# Shaping a nanobody against the UPF0235 protein GXY82_08325

A methionine at the start of a helix offers a binder two things at once: a greasy side chain and a backbone open to hydrogen bonding. It belongs to the target, the UPF0235 protein GXY82_08325 from Methanomicrobiales, and a nanobody is modelled against it here. The structures and binding effects that follow, however plausible, are computed and have not been measured.

The target sequence: MDVSVALSPHPDGVVIALEVSPNAKKDLFPDGVNPWRRTVGCTVTPSPVDGRANRAVLALVAEVLGAKKGEVELLTGATSSLKRVLVRRTTMMAVATALSHRTAGSHRP

The starting nanobody: QVQLVESGGGLVQAGGSLRLSCAASGFTISSNEMWWYRQAPGKEREWVAAIYSGTGSTWYADSVKGRFTISRDNAKNTVYLQMNSLKPEDTAVYYCNVRKPRGAFGYDQYWGQGTQVTVSA

A model of the two together, with the target as the first chain:
């Protein structure tokens, strides 16, 4: 599964390696996979000022995965486009499946 | 029925090595997250190593990096923990664990009964 390259297990859940694009016209997650960096794209509308983009990233990831807001937290990359987020109470298979349903549509007309 | 059976524990001198095995039945390890945890007397259970058996990707707790190696044999449905350069601080009951997805979100955990590792000074 293409998205699985960006996932790793954690004692409390799954870590997702993200490449974040702030200041966008719309939110989009997942937004492609970078196999070289082993990241999945995450596009959010807020600017990266005073943690606004970071909060939007956490909210969008939670919404797409059906997780509670408090179950997604930023582990690293607060000031970087390359971020690692923890999604609690889930597995690599569950996350990969959820994101693959969204990325599978990207190849259709 | 999901079952996990650990083996390979024992008494070993500091600096020595042991290899633990976790034989799984009732499911196929190849698509699951397999874990080793340990619990020393009077302490909380702590994770040691993990493997996503499908890709073979591995992760380790800082206290064991460079000394312990998790691996698997998907054909034998078995996960291993090679423990080198053992210290008395590694004395614990070692548990195998699987996280199995429950539907689209969430998971269930299953534990083995554990195997004792005792490292003498």
């Amino acid at each position: 599964m293409d998205v699985s390259v960006a996932l790793s297990p954690h004692p409390d859940g799954v870590v997702i390696a993200l490449e974040v694009s702030p200041n966008a016209k719309k939110d989009l997650f997942p937004d492609g996979v970078n196999p070289w960096r082993r990241t999945v794209g995450c596009t959010v509308t807020p600017s990266p000022v005073d943690g606004r983009a970071n909060r939007a990233v956490l909210a969008l990831v939670a919404e797409v995965l059906g997780a509670k807001k408090g179950e997604v937290e930023l582990l690293t990359g607060a000031t970087s486009s390359l971020k690692r987020v923890l999604v609690r109470r889930t597995t690599m298979m569950a996350v990969a499946t959820a994101l693959s349903h969204r990325t599978a549509g990207s190849h259709r007309p | 029925q999901v079952q996990l059976v650990e083996s390979g524990g024992g008494l070993v001198q500091a600096g020595g090595s042991l290899r633990l095995s976790c034989a799984a039945s009732g499911f196929t390890i190849s698509s699951n997250e397999m874990w080793w945890y340990r619990q020393a007397p009077g302490k909380e259970r702590e994770w040691v190593a993990a493997i996503y058996s499908g890709t073979g990707s591995t992760w380790y707790a800082d206290s064991v990096k460079g000394r312990f190696t998790i691996s698997r044999d998907n054909a034998k449905n078995t996960v291993y923990l090679q423990m080198n350069s053992l210290k008395p601080e590694d004395t614990a009951v070692y548990y195998c664990n699987v996280r199995k997805p429950r539907g689209a979100f969430g998971y269930d955990q299953y534990w083995g009964q554990g195997t004792q590792v005792t490292v003498s000074a």

Numbering runs sequentially along each chain, without an antibody scheme. Each trial mutates the template, meaning the best nanobody so far, and is compared with it.

## E33→Y

In CDR1, E33 lies against the target's T91 and M92 and hydrogen-bonds to the M92 backbone. What happens with tyrosine here?

The mutation is predicted to weaken binding. The variant cannot be placed reliably, perhaps because a bulky ring cannot reproduce the carboxylate's backbone bond.

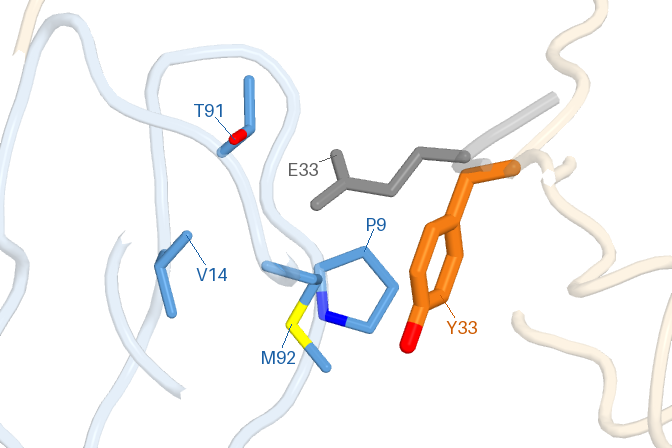
E33→Y near the target's P9, T91 and M92, with the old side chain gray, the new one orange and target residues blue. Each close-up shows one of several predicted models, with close polar atoms joined by dashes; only those that persist from model to model count as bonds in the text.

## R99→Q and Y107→L

In CDR3, R99 hydrogen-bonds to the backbone of the target's H10 and P11, while Y107 covers its R89, T90 and T91. How do glutamine and leucine compare?

The pair ranks far lower. No dependable pose emerges, and either mutation could be responsible.

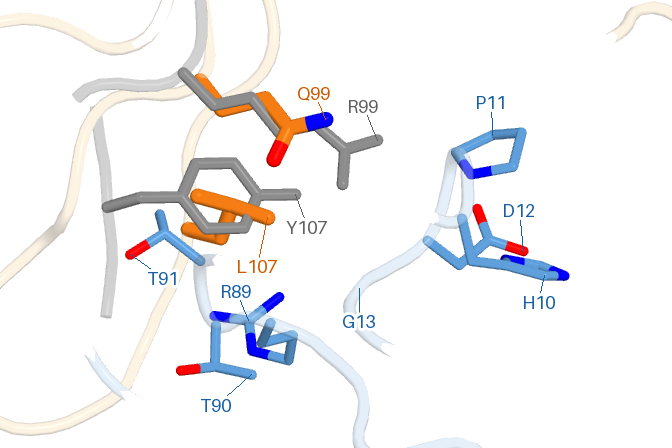
R99→Q and Y107→L beside the target's H10, P11 and R89 to T91.

## W35→R and Y52→P

W35 in CDR1 rests on the target's P9, and Y52 in CDR2 on its M92. Can arginine and proline take their places?

The calculation strongly disfavors this variant. Its placement is uncertain. Removing two aromatic rings from nonpolar partners is a plausible cause, though their effects cannot be separated.

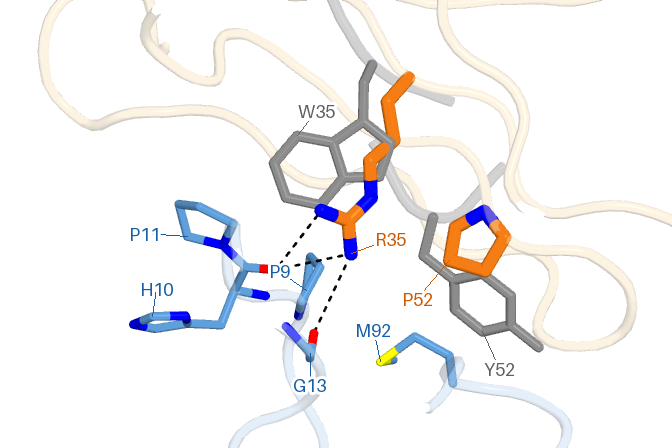
W35→R and Y52→P with the target's P9, P11 and M92.

## W59→F and R99→G

W59 in CDR2 leans on the target's S8 and P9, next to the backbone that R99 holds. What follows when the first becomes phenylalanine and the second glycine?

The modelled interaction gets much weaker, with no trustworthy pose. Glycine has no side chain to replace arginine's hydrogen bonds, although the smaller ring may also matter.

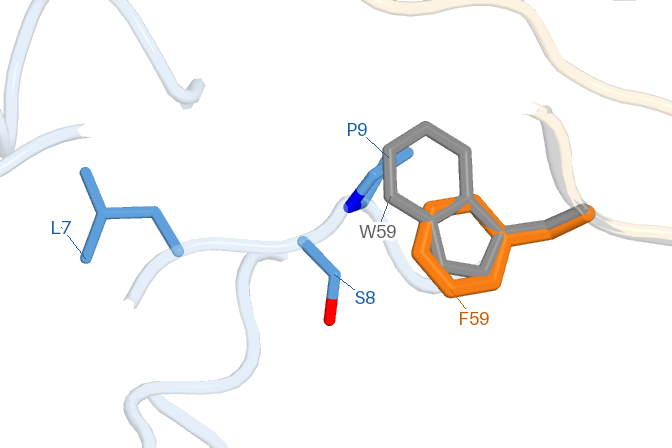
W59→F, laid onto the template's pose, near the target's L7, S8 and P9.

## A104→L

A104 in CDR3 makes no lasting contact with the target. What does a longer nonpolar side chain do?

It is predicted to strengthen binding, and this variant becomes the template. L104 nestles among the target's L65, A94 and A98, and its backbone hydrogen-bonds to T90. The nanobody's F105 also reaches L65. Leucine probably fills a hydrophobic hollow between helices that alanine left empty.

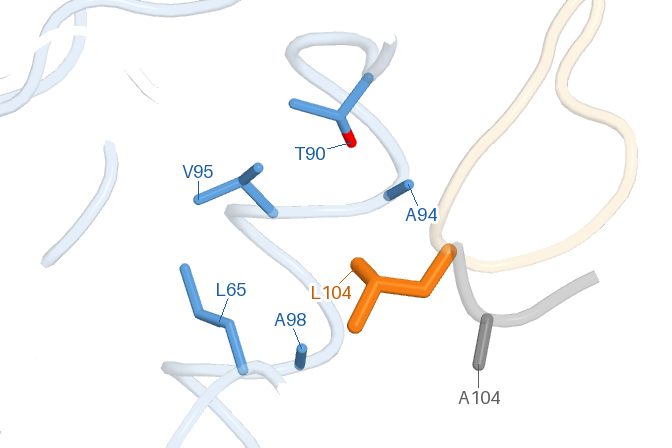
A104→L among the target's L65, T90, A94 and A98.

## L104→W

L104 now touches the target's L65, T90, A94 and A98. How does tryptophan fare in that space?

It ranks lower, so leucine stays. Of those partners W104 keeps only L65, and elsewhere the nanobody's Y52 and W59 lose the target's M93 and M92, respectively. The rigid double ring seems too large for the hollow.

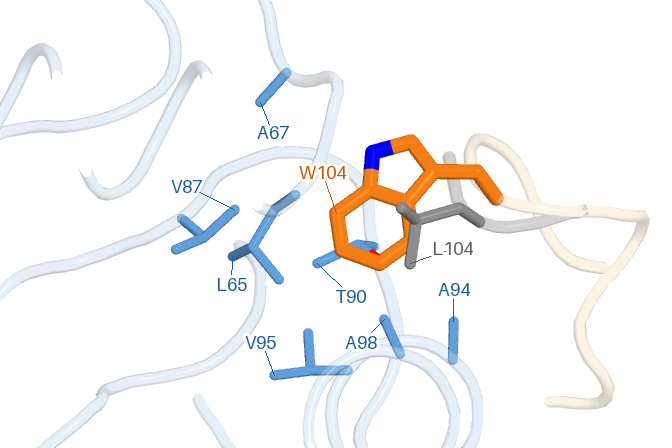
L104→W with the target's L65, T90, A94 and A98.

## S31→E

S31 in CDR1 only grazes the target's M93. Does a negative charge matter here?

Predicted binding is about the same, and the template is kept. E31 also just brushes M93, suggesting a peripheral position. The nanobody's T55 gains the target's S4, while Y52 and W59 again lose their contacts with M93 and M92.

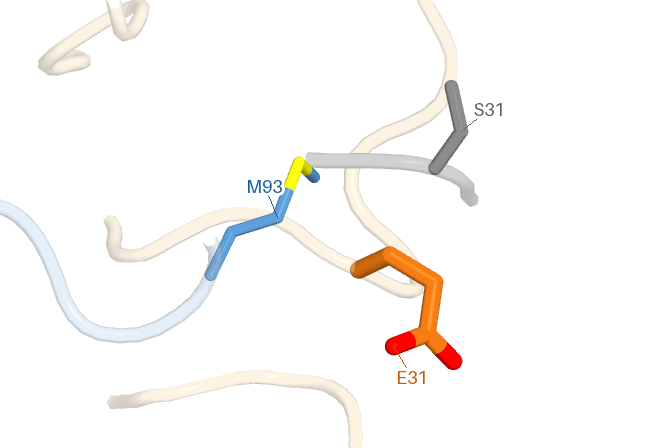
S31→E beside the target's M93.

## T55→S and R99→D

T55 in CDR2 skims the target's S4, and R99 both touches P11 and bonds to the H10 and P11 backbone. What do serine and aspartate bring?

Together they are predicted to diminish binding greatly. The pose becomes unreliable. Aspartate cannot donate hydrogen bonds to backbone carbonyls, which makes it the likelier cause, though it is not tested alone.

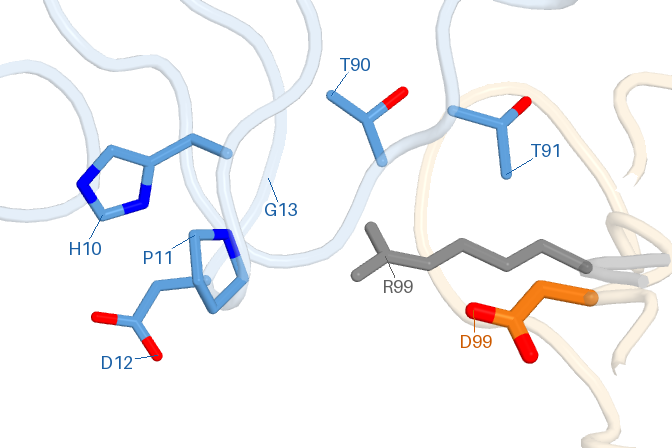
R99→D near the target's H10, P11, D12 and G13.

## Y52→R

In the template, Y52 spreads across the target's S4, M92, M93 and A96. Can arginine, also large, cover that ground?

This variant ranks far lower. R52 makes only glancing contact with S4 and M93, while the nanobody's W35 loses H10 and R99 no longer lies against P11. A flexible, charged side chain probably suits the methionines less than a flat ring does.

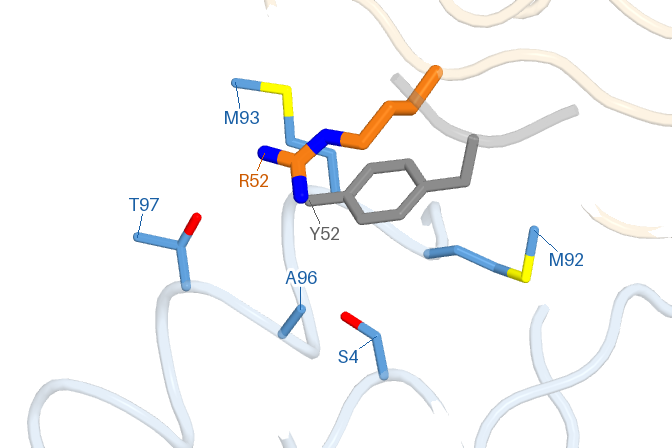
Y52→R with the target's S4, M92, M93 and A96.

## N32→F and Y107→N

N32 in CDR1 hardly reaches the target's M93, whereas Y107 lies along its R89 to T91. What if one position gains a ring and the other loses one?

The ranking is essentially unchanged, and neither mutation is kept. F32 finds no stable partner, and N107 retains only T91. Unless the effects cancel, the ring at 107 is dispensable, which points toward R99→Q as the costly half of that earlier pair.

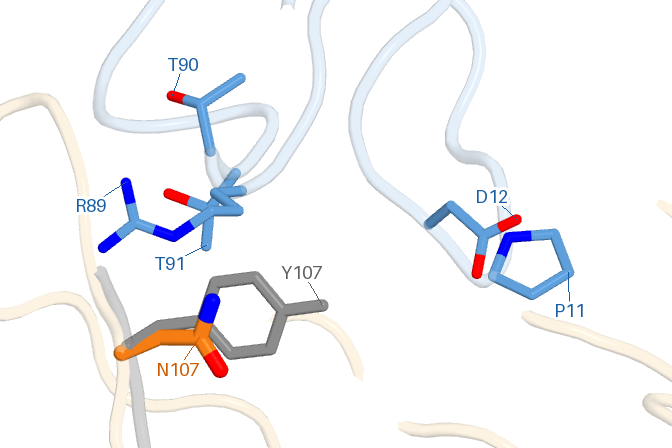
Y107→N beside the target's R89, T90 and T91.

## G54→P

G54 in CDR2 has no consistent contact with the target. What comes of exchanging the most flexible residue for the most constrained?

The calculation favors proline, which joins the template. P54 settles against the target's M93, while the nanobody's P101 gives up that contact. The ring offers methionine a nonpolar surface and may also stiffen the loop.

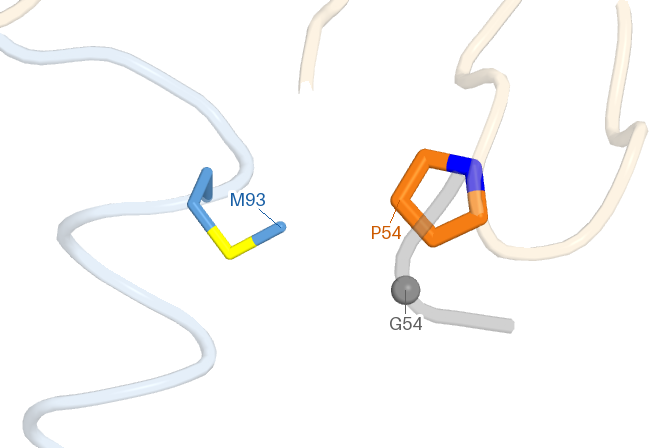
G54→P next to the target's M93.

## E33→F

E33 still touches the target's T91 and M92 and bonds to the M92 backbone. How does a purely hydrophobic ring do beside that methionine?

The modelled interaction becomes far weaker. As with tyrosine, no convincing pose is found. Both results suggest that this spot needs glutamate's hydrogen bond, its slimmer shape, or both.

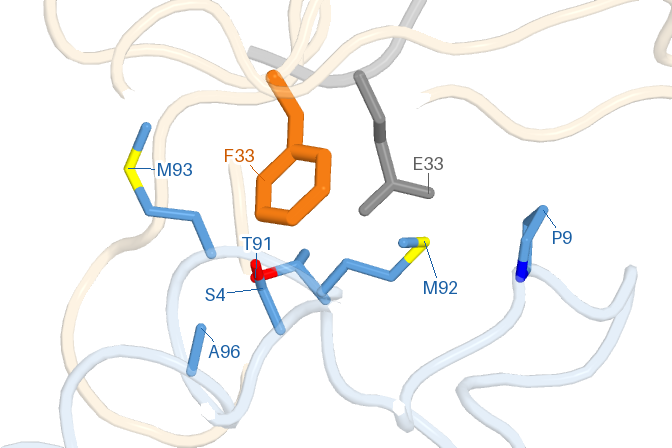
E33→F near the target's T91, M92 and M93.

## F105→L

F105 in CDR3 spans the target's L65, G66, A67, V87 and T90. Is leucine equivalent?

The calculation has no clear preference, so phenylalanine remains. L105 keeps only G66 and A67, and the nanobody's L104 loses V95. The shrinking contacts do not explain the level result.

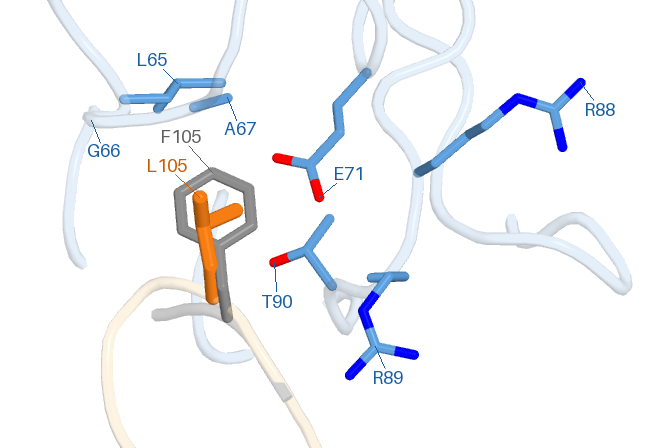
F105→L with the target's L65, G66, A67 and T90.

## R99→K

R99 continues to hold the backbone of the target's H10 and P11. Does lysine, with the same charge, serve as well?

It is predicted to weaken binding sharply. K99 loses those hydrogen bonds and lies against the target's T91 instead. Other contacts shift: the nanobody's W35 moves from H10 to M92, Y52 loses M92, W47 gains P9, and E33 bonds to the M93 backbone. Charge alone appears insufficient. Arginine's forked guanidinium can bridge neighboring carbonyls, an inference that fits every replacement tried here.

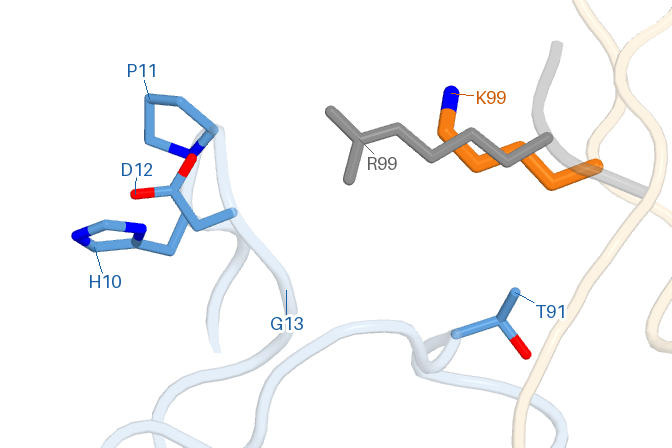
R99→K near the target's H10, P11 and T91.

## P101→F

P101 in CDR3 now only brushes the target's T91 and A94. What does a larger side chain change?

The variant ranks lower, and proline is retained. F101 contacts T91, M93 and A94, so the fuller packing does not account for the outcome. Proline may be needed to shape CDR3.

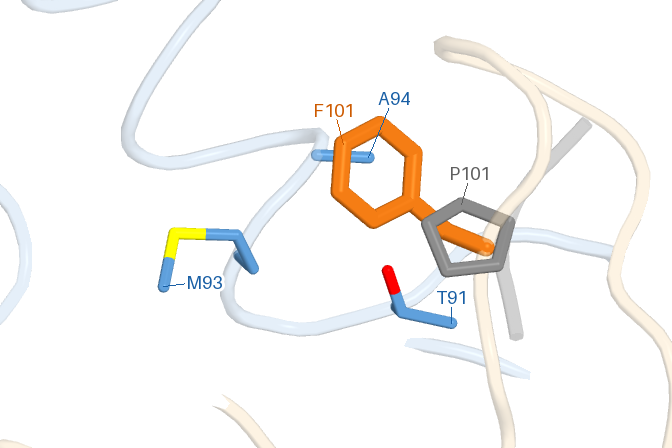
P101→F beside the target's T91, M93 and A94.

## W59→V and K100→I

W59 covers the target's S8, P9 and M92, while K100 in CDR3 has no regular partner there. How do valine and isoleucine perform?

The pair is predicted to boost binding, and both enter the template. V59 keeps only P9, and I100 stays clear of the target. Meanwhile the nanobody's W35 gains P11, A50 gains P9 and T55 gains S4. A smaller residue at 59 might let the surfaces close together, or isoleucine might steady CDR3; neither can be credited alone.

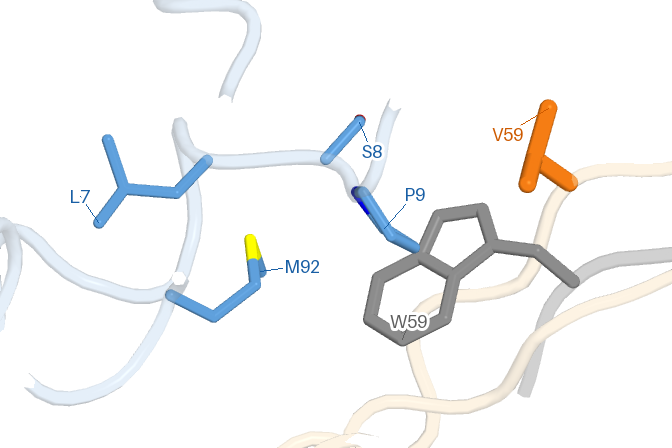
W59→V with the target's L7, S8, P9 and M92.

## What the target asks of a binder

The best design carries G54→P, W59→V, K100→I and A104→L. It ranks far higher than the starting nanobody, and its interface is predicted with confidence.

Its sequence: QVQLVESGGGLVQAGGSLRLSCAASGFTISSNEMWWYRQAPGKEREWVAAIYSPTGSTVYADSVKGRFTISRDNAKNTVYLQMNSLKPEDTAVYYCNVRIPRGLFGYDQYWGQGTQVTVSA

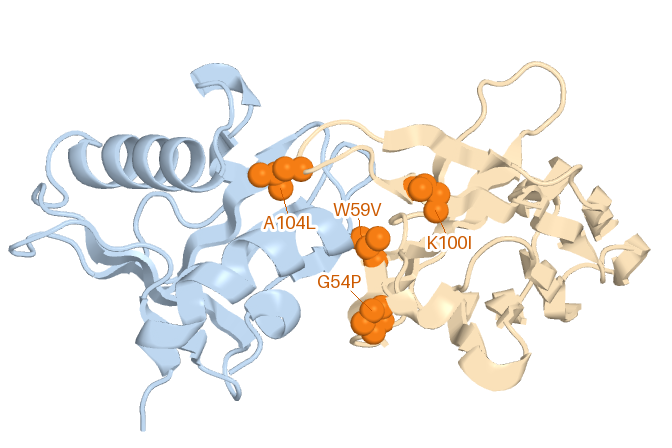
The final complex, with the target pale blue, the nanobody pale orange and the side chains that differ from the start as orange spheres.

The predictions favor two polar anchors on the target's backbone: glutamate at nanobody position 33 for M92, and arginine at 99 for the loop around P11. In the final model, the nanobody's S57 and G106 also bond to the backbone of the target's L7 and R89, respectively.

Around these anchors, the calculation prefers nonpolar side chains of fitting size. Leucine at 104 fills the hollow lined by the target's L65, A94, V95 and A98. Tyrosine at 52 covers M92 and M93, and proline is favored at 54 and 101. The target's P9 to P11 stretch meets the nanobody's W35, W47, A50 and V59, the last favored only in company with I100. Position 105 accepts phenylalanine or leucine, and 31, 32 and 107 appear tolerant.

The predictions argue against aromatic rings at 33, arginine at 52, phenylalanine at 101, tryptophan at 104, and giving up arginine at 99, even for lysine.